# Substitutions in a minibinder against a Spongiactinospora ATP-binding protein

The target is an ATP-binding protein from Spongiactinospora, or possibly one domain of it. Its site combines an exposed strand edge with the face of a neighboring helix.

Target sequence: MNVQYGVRAPWIGGDTSALNWRRSFHGRVDEIGGARDFVGFLLANTRFAEQAEFAVSEFAGNALRHTISGQRGGWFCVHIGMGANGMAISDHGGPRATVCVAVRDLGGSGIPAIEVREGHESRGGLAAIAEFAVTLGCDGSPQRGHLVWAELGLPEAA

Starting binder, 74 residues: MKIKVKIKELEENEFEINVKDDKGEKGSLIYTLYPDGSVDVEDDGLSAKLFKFLLKNIPELKKLRELLKAIKNA

Folding the sequences together gives this model.
């Protein structure tokens, strides 16, 4: 399990991304399907689509349950980043793309979205993401909001 | 189906692209191409149909199309 706090996603805040795409959603449960459709469409016909859809659904759900994003007038933002060619080097030496999916929330509870109470529902969804993601992390604060992300690497050579 | 596109250059290599079909569906995106070849996109909930149309038909989005292809080939 590869859960990290305070670790910045490589494609956010650095120059390793070739593409960054974002879309904001109203802070309601009925918007989660749209968020899942957004990442699934962008990553259609890639091996990342189902993993990205699952991750964004869990991240958005956590944002709505645990932050101002789920309150009246709240919103959350979905980010998709793709690494520059050559920056996603495999252990076989060839260049590979790296995909990162993230959700930005509004914070405001004094408790970061990932740092919700021990034993809460996050165990199920985040644990599953940690099994397939290269990295699962969170950054931010109650004042600035949080960014929760999963880095999806290329599959290992068979 | 008739689709209208309006492109407004906000700054050098930063474009606001608005699209509308003949049934009243609309959307927009802001597309920025940086000197290092990287791309930033923000959209307002643009539908898959209108996005596919823009990718196929709008020359300014050529780099975005190339990047998306590269991911599918990785």
């Amino acid at each position: 399990m590869n859960v990290q706090y305070g670790v910045r996603a490589p494609w956010i805040g650095g120059d390793t991304s070739a593409l960054n795409w974002r879309r904001s959603f109203h802070g309601r449960v009925d918007e989660i399907g749209g968020a899942r459709d957004f990442v699934g469409f962008l990553l259609a016909n890639t091996r990342f689509a189902e993993q990205a859809e699952f991750a964004v659904s869990e991240f958005a759900g956590n944002a709505l349950r645990h932050t101002i994003s789920g309150q009246r007038g709240g919103w959350f933002c979905v980010h998709i980043g793709m690494g520059a060619n050559g920056m996603a080097i495999s252990d076989h030496g060839g260049p590979r793309a790296t995909v990162c999916v993230a959700v930005r929330d509004l914070g405001g509870s004094g408790i970061p979205a990932i740092e919700v109470r021990e034993g809460h529902e996050s165990r199920g969804g985040l644990a599953a993401i940690a099994e397939f993601a290269v990295t699962l992390g969170c950054d931010g604060s109650p004042q600035r909001g949080h960014l929760v992300w999963a880095e999806l690497g290329l599959p290992e050579a068979a | 189906m008739k689709i209208k596109v309006k492109i407004k250059e906000l700054e050098e290599n930063e474009f606001e692209i608005n699209v509308k079909d003949d049934k009243g569906e609309k959307g927009s995106l802001i597309y920025t191409l940086y000197p290092d070849g990287s791309v930033d996109v923000e959209d307002d909930g643009l539908s898959a149909k209108l996005f596919k149309f823009l990718l196929k038909n709008i020359p300014e989005l050529k780099k975005l199309r190339e990047l998306l292809k590269a991911i599918k080939n990785a």

The binder's fourth strand pairs with the target strand from Ala18 to Arg23, while its two helices cover the target's Leu19, Trp21, Phe41 and Met82. All structures and binding outcomes here come from prediction, not measurement. Each candidate carries substitutions in the binder and is compared with the parent, the best design so far.

## Leucine in place of Ile71

Q: What does leucine do at this position in the second helix?

A: The substitution is computed to be neutral, so the parent stays. Leucine keeps isoleucine's contact with the target's Met82 and also reaches Leu43 and Phe48. The binder's Leu67 gains the target's Met82 while Leu68 loses Leu19, so gains and losses may cancel.

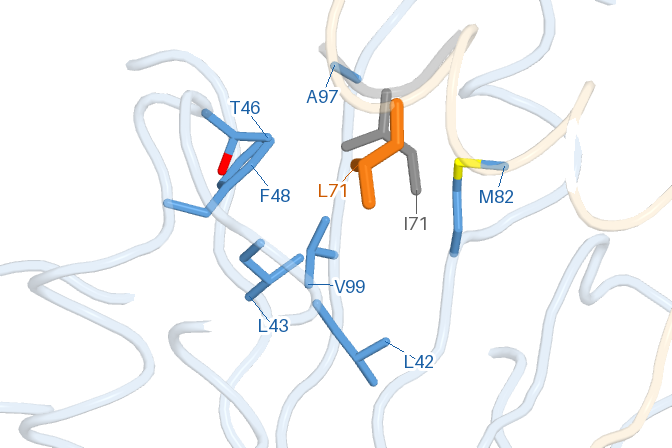
Leucine in place of Ile71 near the target's Leu43, Phe48 and Met82, with the old side chain gray, the new one orange and target residues blue. In every panel, a dashed line is a polar contact in that particular model; the text follows the consensus of the predictions, so the two can differ.

## Asparagine in place of Asp40

Q: How does an amide fare on the pairing strand?

A: It is computed to be unfavorable and is dropped. Aspartate forms a salt bridge with the target's Arg22, whereas asparagine only grazes Asn20. Their shapes are similar, so the missing charge is the likely cause.

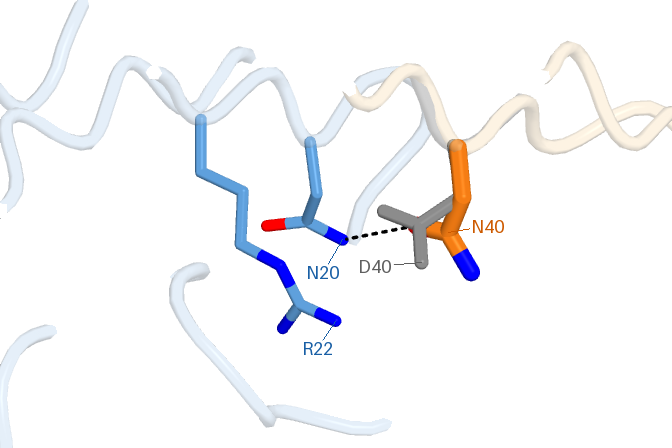
Asparagine in place of Asp40, beside the target's Asn20 and Arg22.

## Tyrosine in place of Leu68

Q: What happens with a ring here in the second helix?

A: The computed outcome is unchanged, and leucine stays. Packing on the target's Leu19 and Met82 gives way to packing on Leu42 and a hydrogen bond to the Phe41 backbone. The binder's Lys52 and Lys72 also lose packing, suggesting an even trade overall.

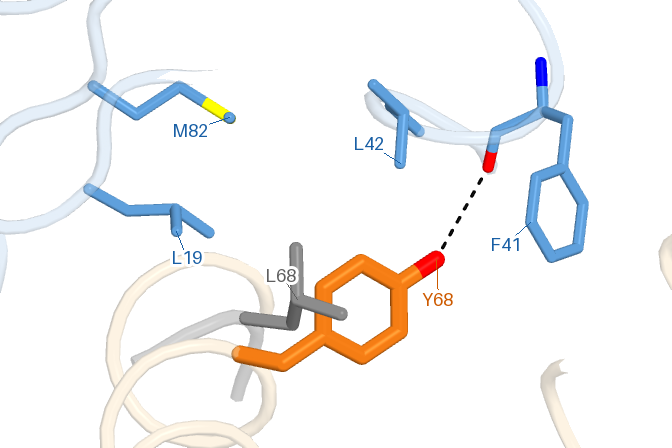
Tyrosine in place of Leu68, among the target's Leu19, Phe41, Leu42 and Met82.

## Proline in place of Ile71, glycine in place of Ala74

Q: How does the binder's tail respond to this pair?

A: Together they are computed to be neutral, and neither is kept. Position 71 loses the target's Met82, and position 74 its faint contact with Arg47 and Leu154. The pose shifts: the binder's Ala70 meets the target's Asn45 and Lys72 leaves Thr46. The tail's original packing seems dispensable.

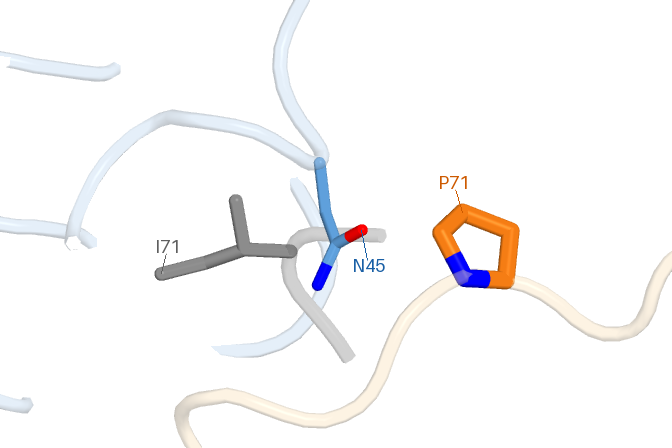
Proline in place of Ile71 near the target's Asn45, with the old binder laid onto the new pose.

## Glutamate in place of Asp40

Q: Does a longer acid on the strand matter?

A: No difference is computed, so aspartate remains. Both acids form the salt bridge with the target's Arg22. Set beside the asparagine result, this suggests that charge matters more than length.

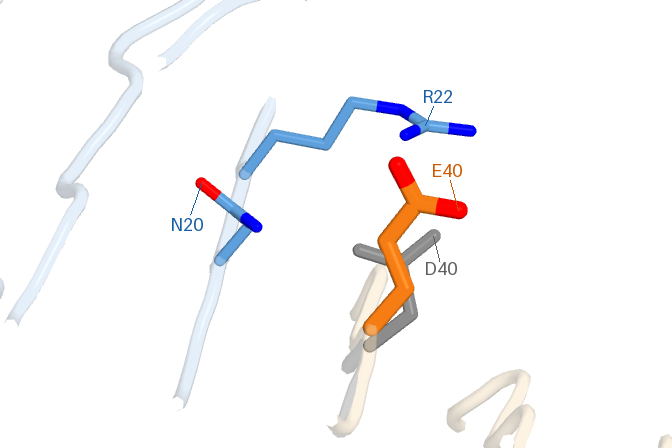
Glutamate in place of Asp40, beside the target's Asn20 and Arg22.

## Arginine in place of Val41, phenylalanine in place of Ala48

Q: What comes of larger side chains in the pairing strand and first helix?

A: The candidate is computed to be strongly unfavorable and is discarded. In the parent, Val41 makes backbone hydrogen bonds with the target's Asn20 and Arg22 and packs on Trp21, while Ala48 rests on the target's Phe41. The candidate cannot be placed reliably. Crowding or a buried charge could be responsible, but neither substitution is tested alone.

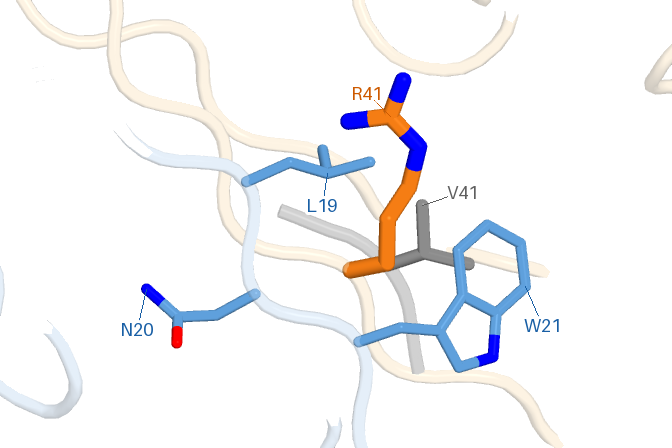
Arginine in place of Val41, by the target's Leu19, Asn20 and Trp21.

## Glycine in place of Ala70

Q: What follows from removing this methyl group in the second helix?

A: The effect is computed to be neutral, and the parent stands. Either residue merely brushes the target's Asn85, so there is probably little to lose.

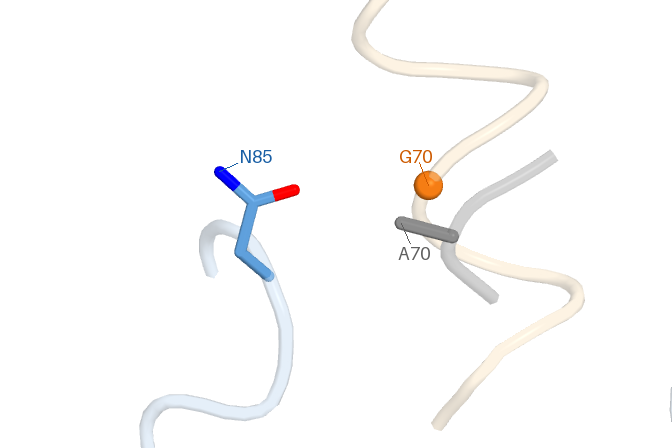
Glycine in place of Ala70, near the target's Asn85.

## Alanine in place of Leu46

Q: How does a smaller residue fare in the loop after the pairing strand?

A: Alanine is computed to be unfavorable, so leucine stays. The backbone hydrogen bond to the target's Arg23 survives, leaving the result unexplained by contacts. Leucine may help hold the loop's shape.

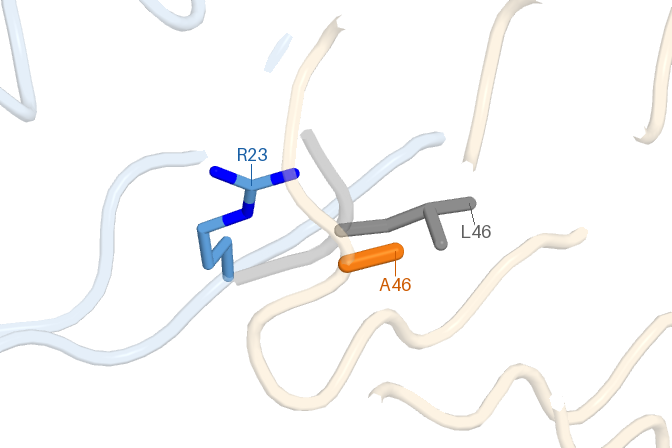
Alanine in place of Leu46, next to the target's Arg23.

## Arginine in place of Glu42, isoleucine in place of Lys72

Q: What do these changes of charge in the strand and second helix do?

A: Their combined effect is computed to be unfavorable, and both are dropped. A salt bridge with the target's Arg22 becomes a close approach of like charges. Isoleucine still packs on the target's Thr46 but cannot make lysine's hydrogen bond to the Ala44 backbone. Either could contribute.

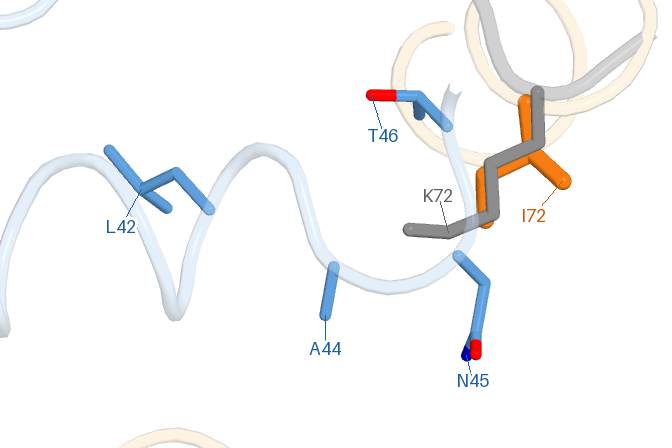
Isoleucine in place of Lys72, near the target's Leu42, Ala44 and Thr46.

## Methionine in place of Asp43, tyrosine in place of Gly45

Q: How does this pair fare where the strand turns into a loop?

A: It is computed to be highly unfavorable and is not kept. Methionine retains backbone pairing with the target's Arg22 and packs on Trp21 and Phe38, but loses aspartate's hydrogen bond to Trp21 and salt bridge with Arg23. Tyrosine, like glycine, hardly reaches Arg23. The lost polar bonds may be to blame, though replacing glycine could also strain the loop.

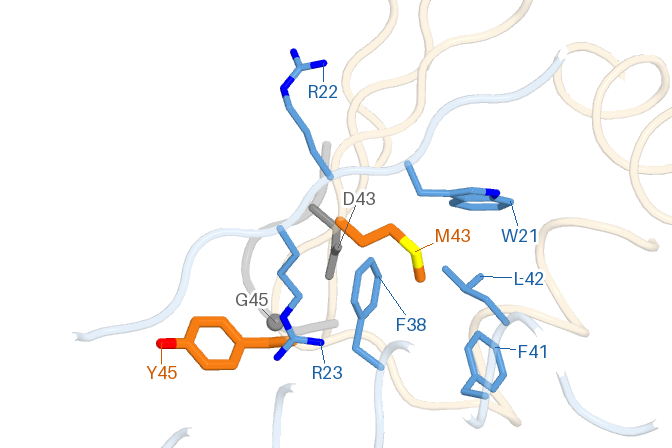
Methionine in place of Asp43 and tyrosine in place of Gly45, around the target's Trp21, Arg23 and Phe38.

## Tryptophan in place of Ala70

Q: What does the largest side chain do here?

A: Tryptophan is computed to be neutral, so alanine stays. A glancing contact with the target's Asn85 becomes packing on Gly83, Ala84 and Ile89. Since glycine is also neutral, this peripheral position appears indifferent to size.

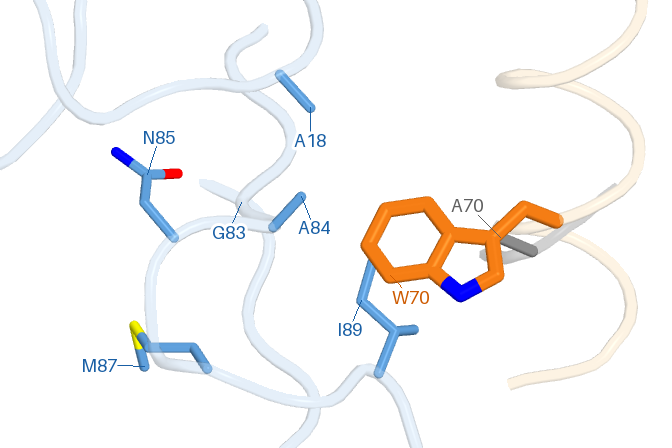
Tryptophan in place of Ala70, by the target's Gly83, Ala84 and Ile89.

## Valine in place of Leu46, glutamine in place of Leu68

Q: What happens when both leucines change?

A: The result is computed to be unfavorable, leaving the parent in place. Valine keeps the backbone bond to the target's Arg23, but the binder's Asp43 loses its bond to Trp21. Glutamine trades packing on the target's Leu19 and Met82 for hydrogen bonds to the Phe41 and Leu42 backbone. The earlier alanine result casts suspicion on position 46 without clearing glutamine.

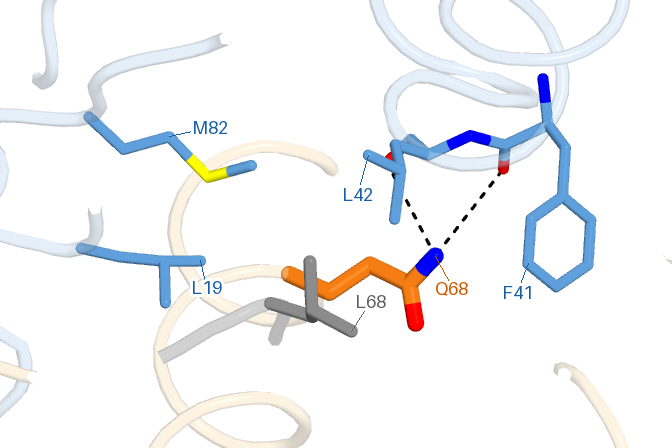
Glutamine in place of Leu68, among the target's Leu19, Phe41, Leu42 and Met82.

## Proline in place of Asp40, aspartate in place of Leu46

Q: How do the strand and loop take these substitutions?

A: They are computed to be severely unfavorable and are discarded. The parent's positions 40 and 46 bond to the target's Arg22 and Arg23, but this candidate has no dependable pose. Proline removes a charge and tends to distort strands, and Leu46 is already known to be sensitive, so both may contribute.

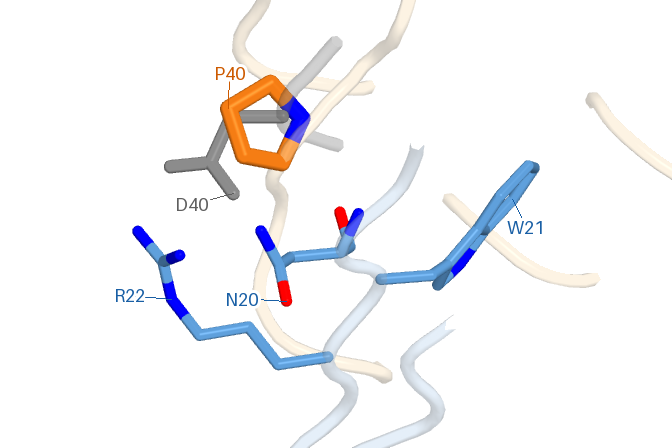
Proline in place of Asp40 by the target's Asn20, Trp21 and Arg22, with the variant laid onto the earlier pose.

## Leucine in place of Asp40, methionine in place of Ala70

Q: What is the effect of nonpolar side chains at both positions?

A: This candidate is computed to be unfavorable and is set aside. Leucine packs on the target's Asn20 and Arg22 without a salt bridge, and methionine settles against Asn85. Given the tolerance of position 70, the missing acid is the likelier cause.

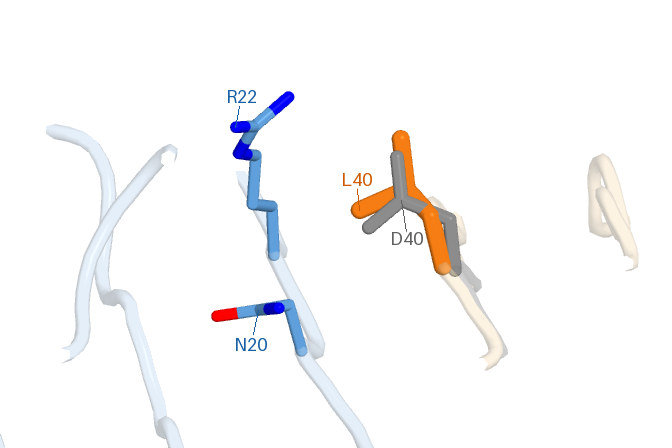
Leucine in place of Asp40, beside the target's Asn20 and Arg22.

## Glycine in place of Leu67

Q: What does removing this side chain from the second helix do?

A: The removal is computed to be unfavorable, so leucine is retained. Leucine packs on the target's Ala18, whereas glycine makes no lasting contact. Glycine may also loosen the helix.

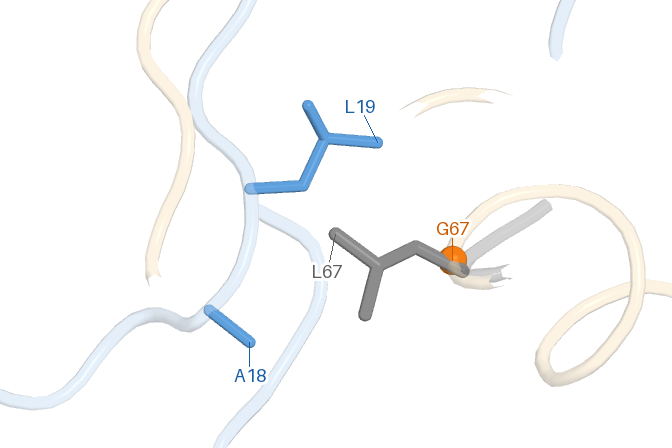
Glycine in place of Leu67, near the target's Ala18 and Leu19.

## Aspartate in place of Lys52, phenylalanine in place of Ile71

Q: How does this substitution in each helix fare?

A: The pair is computed to be favorable, and the candidate becomes the parent. Phenylalanine keeps the target's Met82 and extends to Leu43, Phe48, Ala97 and Val99. Position 52 loses the target's Phe41, and the binder's Lys72 leaves Thr46. The ring plausibly fills this hydrophobic pocket more fully than isoleucine or leucine, though its effect cannot be separated from aspartate's.

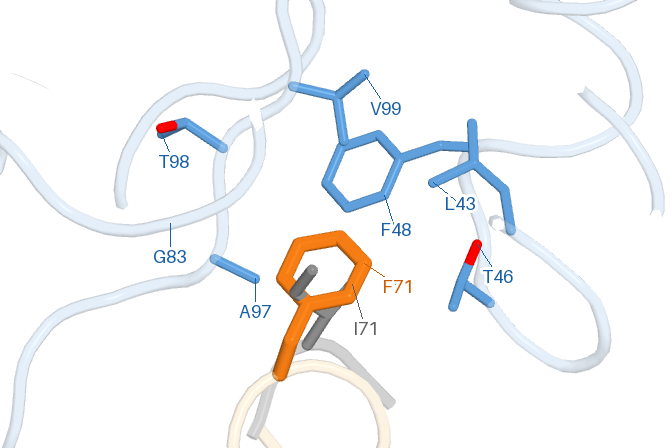
Phenylalanine in place of Ile71, among the target's Leu43, Phe48, Ala97 and Val99.

## Threonine in place of Ser38

Q: What does an extra methyl group do early in the pairing strand?

A: It is computed to be neutral against the new parent, and serine stays. Packing on the target's Ala18 becomes a light touch on Ala18 and Asn20, apparently too small a change to matter.

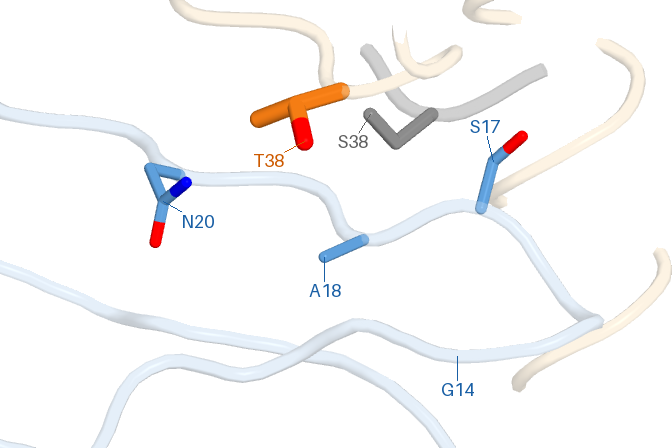
Threonine in place of Ser38, beside the target's Ala18 and Asn20.

## Isoleucine in place of Ala48, glutamine in place of Lys72

Q: What comes of this pair in the helices?

A: Both are dropped, as the candidate is computed to be unfavorable. Position 48 still packs on the target's Phe41, and glutamine keeps the hydrogen bond that lysine now makes to the Leu42 backbone. The contacts offer no explanation, though crowding or lost charge is possible.

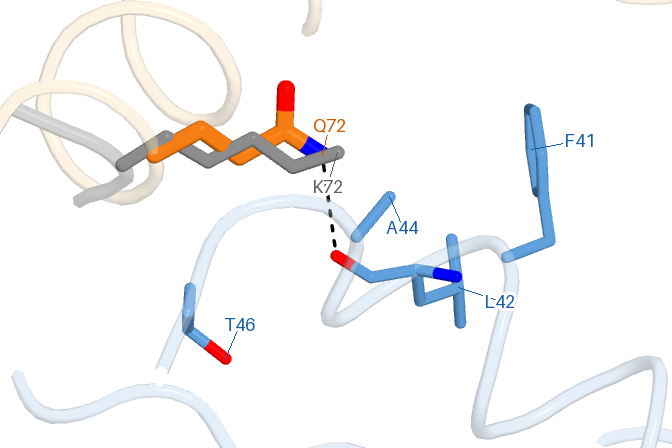
Glutamine in place of Lys72, near the target's Phe41, Leu42 and Ala44.

## Isoleucine in place of Phe51

Q: How does a branched side chain compare with the ring in the first helix?

A: Isoleucine is computed to be favorable and is carried forward. It packs on the target's Trp21 and Phe41, as phenylalanine does. In addition, the binder's Leu29 reaches Trp21, Asp52 meets Phe41, and Lys72 bonds to the Ala44 backbone. The smaller side chain may let its neighbors settle closer.

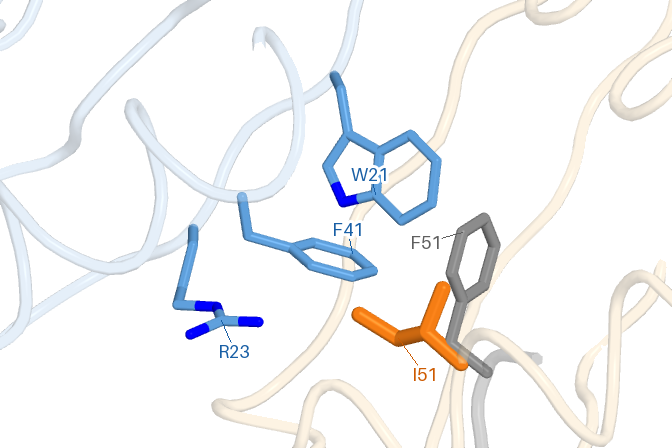
Isoleucine in place of Phe51, by the target's Trp21, Arg23 and Phe41.

## The best design

The best design has isoleucine in place of Phe51, aspartate in place of Lys52 and phenylalanine in place of Ile71. It is computed to be far more favorable than the start, with a confidently predicted interface.

Final sequence: MKIKVKIKELEENEFEINVKDDKGEKGSLIYTLYPDGSVDVEDDGLSAKLIDFLLKNIPELKKLRELLKAFKNA

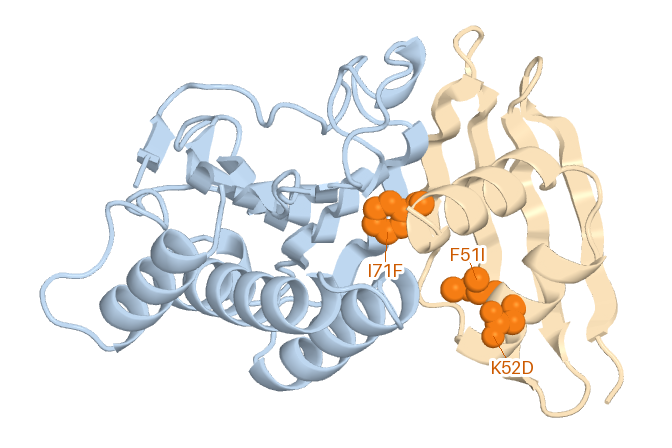
The final complex, with the target pale blue, the binder pale orange and side chains that differ from the start as orange spheres.

## What this target wants

The predictions favor a strand paired with the target's edge through binder positions 39, 41 and 43, with acids facing its arginines. In the best design, Glu42 pairs with the target's Arg22, and Asp43 with Arg23 and Trp21. Position 40 also prefers an acid, although its salt bridge is absent from the final model.

Over the target's Trp21 and Phe41, the predictions favor compact nonpolar residues: the binder's Val41, Ala48 and Ile51. They also favor leucine at 46 and 67, lysine at 72 and, together with Asp52, phenylalanine at 71 in the pocket by the target's Leu43, Phe48 and Val99.

They argue against removing the strand's acids or trimming Leu46 or Leu67. Proline in the strand and bulk at 41 or 48 also look risky, though they are tested only in pairs. Extra contact alone, as at position 70, need not bring a predicted gain.